# Reading the interface between a minibinder and an ATP-binding protein

The target was an ATP-binding protein from Actinomycetes, or possibly one domain of it.

Target sequence: MGPHGDSDSRAHPPPDGYLTRAGYALDGGPGCISDARHHATAFLDDARAAHHLTVSERARDLTELVVSELVTNALKYAPGPVLMELCVSTESVDVVVWDSDPTVPAALAFDPGRIGRHGMEIVRAVTTGLFVEQEPIGKRITARIALTGAPSLA

Starting binder sequence: SSAEEALRTWRALAFMVLIVHHKLRKAKKAGASDDEIEELKAKIKELLAQARKAAKEYSGTQNAQ

All structures and binding effects here were predicted by computation, and none is an experimental result.

## The contact face of helix 1

The first variant combined W10T, R25K and Q65K. Binder W10 had rested on target G23, Y24 and E85. Binder R25 had hydrogen-bonded to the backbone of target Y77 and S100 and formed a salt bridge with D101, while binder Q65 had no steady contact. The combination was computed to be strongly unfavorable. No reliable binding pose emerged, perhaps because a large ring and arginine's branched hydrogen-bond donor were lost together.

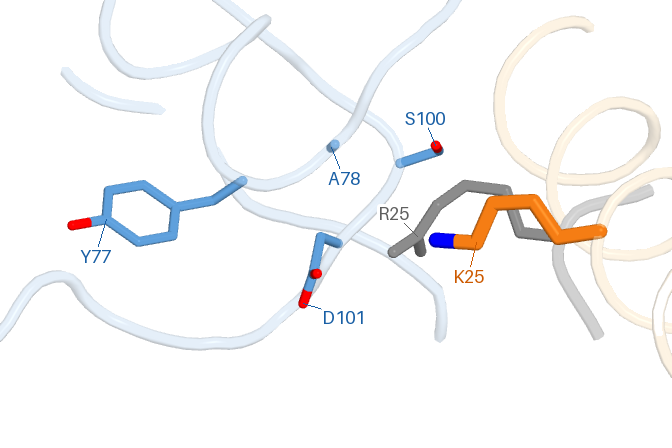
R25K near target Y77, A78, S100 and D101, with the old side chain gray, the new one orange and target residues blue. Only one of the repeated predictions is pictured each time, with dashes for its possible hydrogen bonds; the description keeps to bonds found in a majority of the models.

Next came S1Q, H22L and L48A, again on the starting design. Binder S1 had no lasting contact, H22 had hydrogen-bonded to the backbone of target S100 and I137, and binder L48 had lain against target A25, D27 and P81. This variant was also computed to be very unfavorable. The model could not place it with confidence. Leucine's side chain cannot hydrogen-bond and alanine fills little space, so either loss may have mattered.

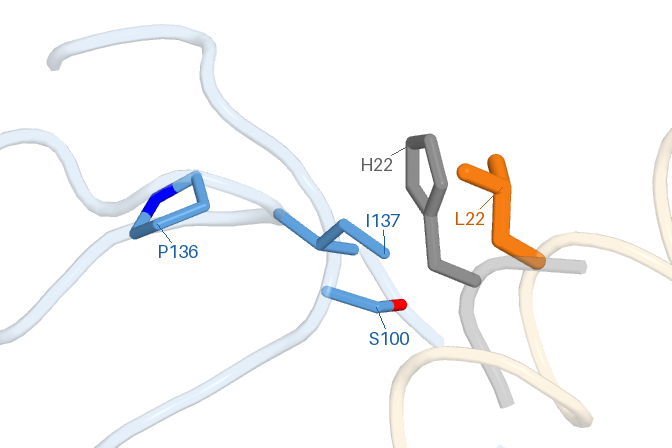
H22L beside target S100, P136 and I137.

L7R and H22Y altered binder L7, which had touched target R21, and the same backbone-bonding histidine. The pair was computed to be favorable and became the running best. Binder R7 took over from binder R11 a salt bridge with target E85, though it also sat near the like charge of target R21. Binder Y22 touched target I137 without the histidine's hydrogen bonds, and binder W10 reached target W98. The rearrangement around E85 may have helped, but neither substitution was tested alone.

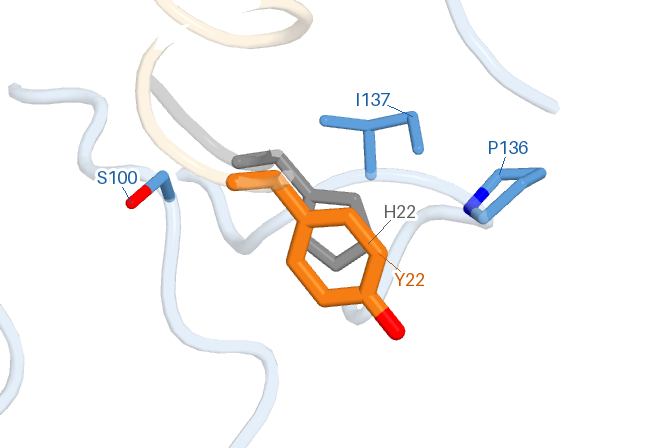
H22Y beside target S100, P136 and I137.

The following variant carried I19R, Y22H and K56R. Binder I19 and Y22 had both leaned on target I137, whereas binder K56 had no regular partner. These substitutions were computed to be favorable, and all were carried into the new running best. The restored binder H22 lay against target I137, which binder R19 only grazed, and binder R56 stayed unengaged. The contacts offered no clear explanation.

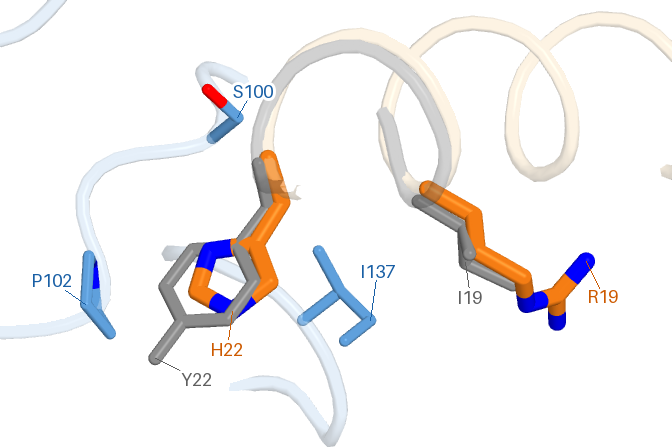
Y22H and I19R with target S100, P102 and I137.

## The target's P79 loop and the neighboring strand

H21N was tried with Q50K and Q62D. Binder H21 had nestled against target A78, G80, P81 and S100, hydrogen-bonding to S100 and the P79 backbone. Binder Q62 had hydrogen-bonded to target T20 and the R21 backbone, and binder Q50 had no steady contact. The result was computed to be unfavorable. Binder N21 retained only its contacts with target P79 and P81, while binder D62 and K50 engaged nothing consistently. The loss could have arisen at either the histidine or Q62.

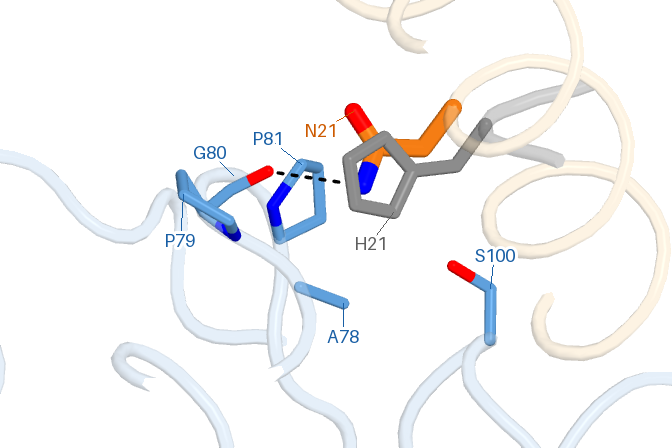
H21N among target A78, P79, G80, P81 and S100.

L48Y, R52M and Y58D all fell on helix 2. Binder L48 had covered target A25, D27 and P81, and binder R52 had bonded to the target's A25 backbone and D27. Binder Y58 had lain along target R21 to G23, hydrogen-bonding to R21 and E85. Together they were computed to be highly unfavorable. No dependable pose was found. Placing an aspartate near target E85 while removing an aromatic ring was one plausible cause.

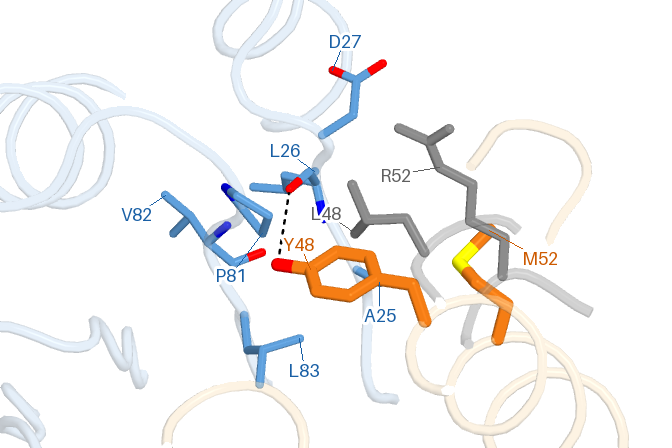
L48Y and R52M near target A25, L26, D27, P81 and L83.

H21R alone replaced the binder histidine that fitted between the target's P79 loop and S100. This single substitution was computed to be strongly unfavorable. The model no longer settled on a convincing complex, suggesting that a long, charged side chain could not stand in for the compact ring.

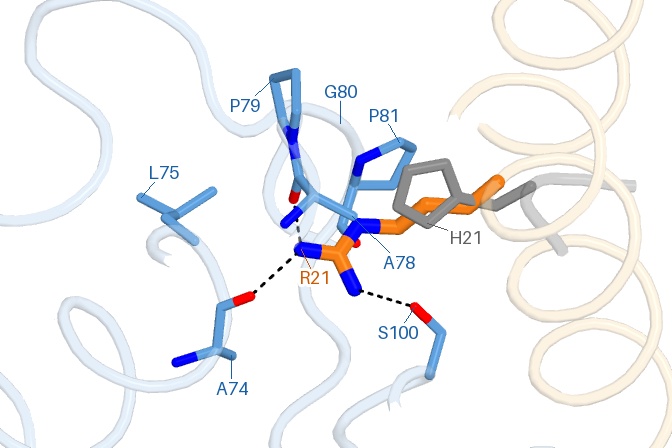
H21R with target A78, P79, G80, P81 and S100.

Another variant joined R7L, I44V and R52A. Binder R7 and R52 had formed salt bridges with target E85 and D27, respectively, and binder I44 had brushed target P81. The net effect was computed to be about neutral, leaving the running best in place. Both salt bridges disappeared, but binder V44 settled on target P81 and binder W10 gained a hydrogen bond to target E85. Either the bridges contributed little or the new contacts compensated.

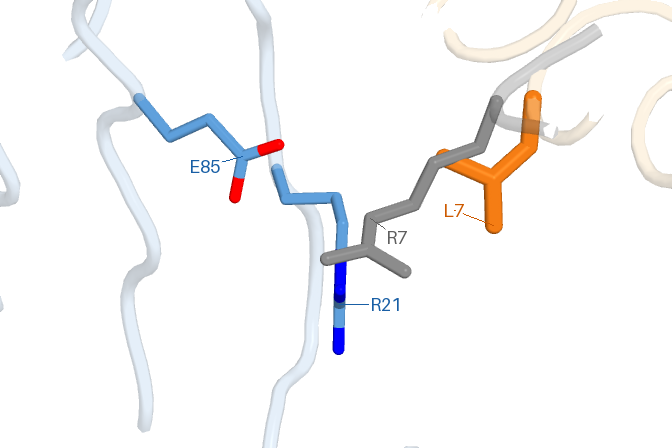
R7L next to target R21 and E85.

R52H changed only the binder arginine that had engaged the target's A25 backbone and D27. It was computed to be essentially neutral and was not kept. Binder H52 preserved the backbone hydrogen bond and rested on target A25, without a salt bridge. Pairing with target D27 therefore seemed dispensable, as exposed charge pairs often are when water competes for them.

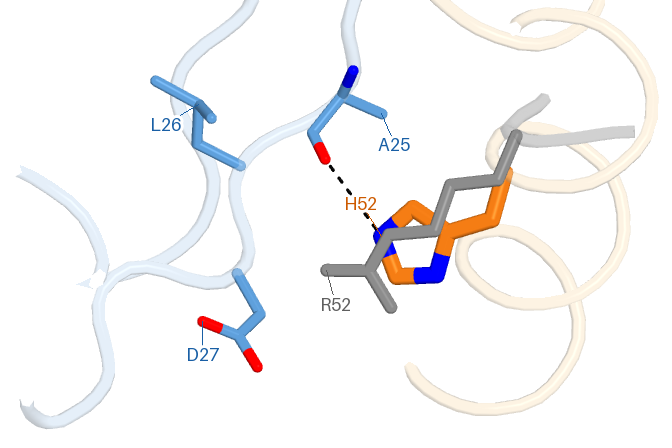
R52H alongside target A25, L26 and D27.

H21V returned to the binder histidine that hydrogen-bonded to target P79 and S100. The model computed it to be very unfavorable. Binder V21 still touched target P81 and S100 but made no hydrogen bonds, and binder R25 lost its hold on target Y77 and A78. Taken with asparagine and arginine, valine suggested that this site needed histidine's particular combination of shape and polarity.

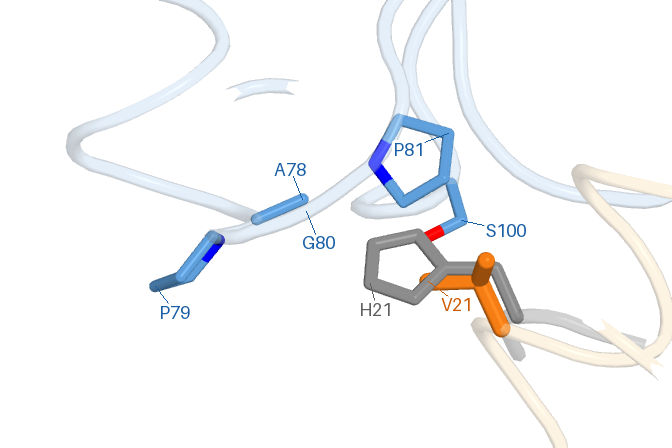
H21V facing target A78, P79, G80, P81 and S100.

## The sheet surface around target L83 and W98

R7A, W10F and L48M were introduced together. Binder R7 had paired with target E85, binder W10 had spanned target G23, M84, E85 and W98, and binder L48 had touched target A25, D27 and P81. This set was computed to be unfavorable. Binder F10 contacted target G23, Y24, L83 and W98, binder M48 lost target D27, and binder R11 replaced R7 as the partner of target E85. Since losing R7 had been tolerated earlier, the smaller ring or the methionine seemed the likelier cause.

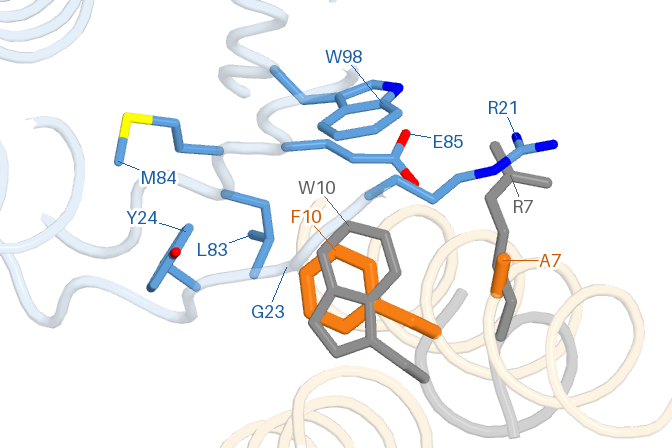
W10F and R7A with target R21, G23, L83, E85 and W98.

A14W accompanied L48M in the next variant. Binder A14 had sat against target L83, and binder L48 against target A25, D27 and P81. The pairing was computed to be heavily unfavorable. Binder W14 added target W98 and binder M48 added target L26, but binder L18 lost target L83 and binder H22 lost target I137. The bulky tryptophan may have displaced its neighbors, although the methionine's share remained unknown.

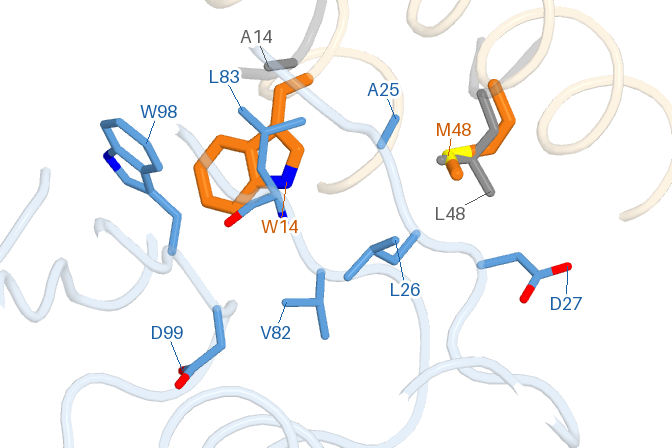
L48M and A14W near target A25, L26, D27, L83 and W98.

R7S, L18I and R25K followed. Binder R7 had paired with target E85, and binder L18 had rested on target L83, W98, D99 and S100. Binder R25 had gripped target Y77, A78, S100 and D101. The variant was computed to be unfavorable. Binder I18 kept leucine's partners and added target I137, while binder S7 merely grazed target R21. Binder K25 held only the target's S100 backbone, making it a likely contributor: lysine preserves the charge but lacks arginine's broad, flat end group.

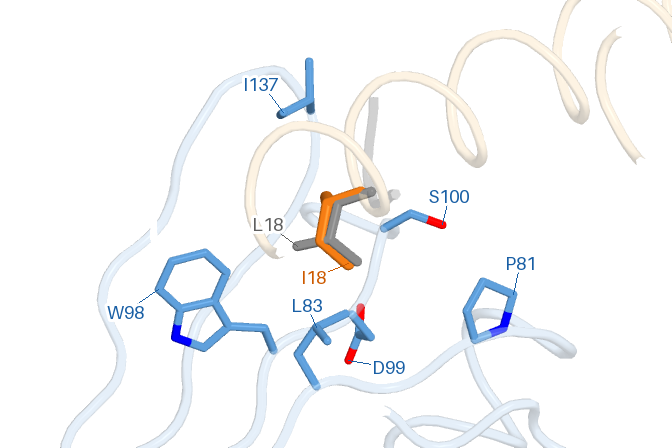
L18I among target L83, W98, D99, S100 and I137.

## The target's R21 strand and the central patch

S59N replaced a binder serine that had scarcely reached target A22. The substitution was computed to be favorable and was carried into the running best. Binder N59 lay against target A22 and hydrogen-bonded to the G23 backbone. The longer polar side chain probably bridged a gap that serine could not reliably span.

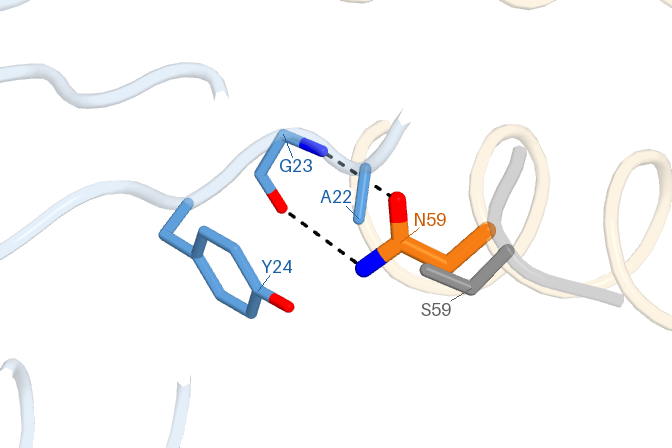
S59N beside target A22, G23 and Y24.

Y58W enlarged the adjacent binder ring, which had covered target R21 to G23 and hydrogen-bonded to E85. This change was computed to be unfavorable. Binder W58 touched the same residues without the hydrogen bond, and binder W10 lost target M84 and W98. Tyrosine's hydroxyl and smaller size apparently suited this shared surface better.

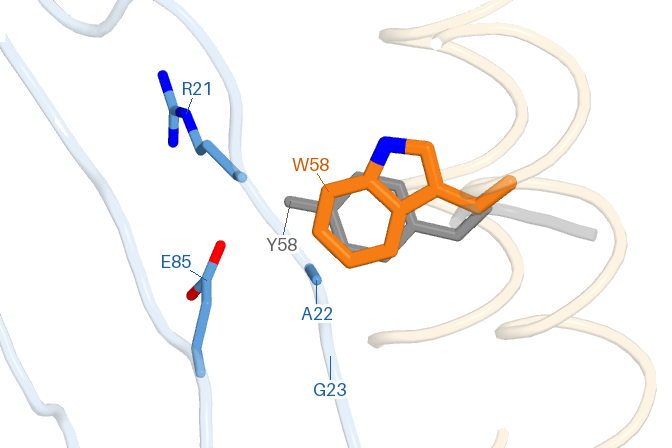
Y58W with target R21, A22, G23 and E85.

R7M, L18K and L48I altered the binder's salt bridge to target E85, its leucine on target L83 and W98, and its leucine on target A25 and D27. The combination was computed to be strongly unfavorable. It yielded no trustworthy pose. Burying lysine's charge against a largely nonpolar patch was a plausible cause, though it was not isolated.

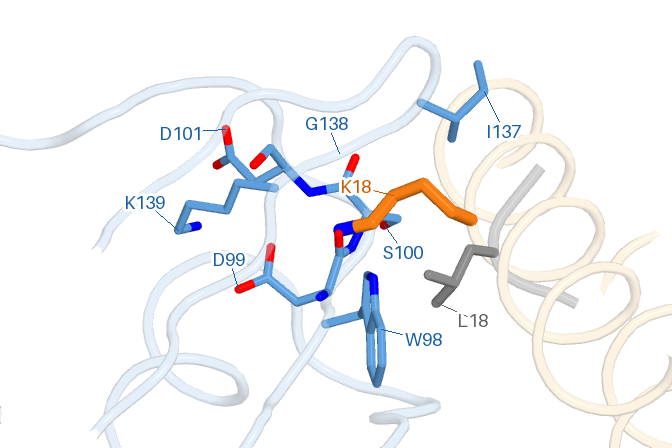
L18K, overlaid on the earlier design's pose, near target W98, D99, S100 and I137.

## What the predictions favored at this interface

The best design overall carried L7R, I19R, K56R and S59N. Its binding was computed to be far more favorable than that of the start, with a confidently modelled interface.

Final binder sequence: SSAEEARRTWRALAFMVLRVHHKLRKAKKAGASDDEIEELKAKIKELLAQARKAAREYNGTQNAQ

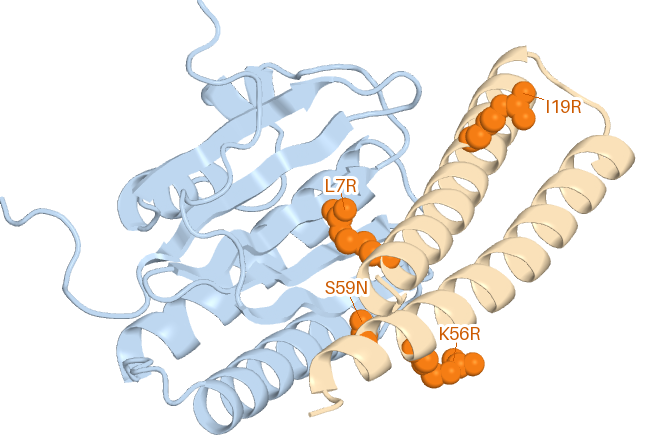
The final complex, with the target pale blue, the binder pale orange and side chains that differ from the start shown as orange spheres.

Single substitutions gave the clearest evidence. The predictions favored histidine at binder position 21, between the target's P79 loop and S100, tyrosine at binder 58 reaching target E85, and asparagine at binder 59 bonding to the target's G23 backbone. Binder position 52 was more permissive.

Combined substitutions supported, less firmly, keeping the binder's large W10, small A14 and nonpolar L18 on the target's sheet, with binder L48 near target A25. They also favored binder H22 and R25 beside the target's S100 backbone. The predictions argued against replacing binder H21 or enlarging Y58 and, more tentatively, against bulk at binder 14, charge at 18 and lysine at 25.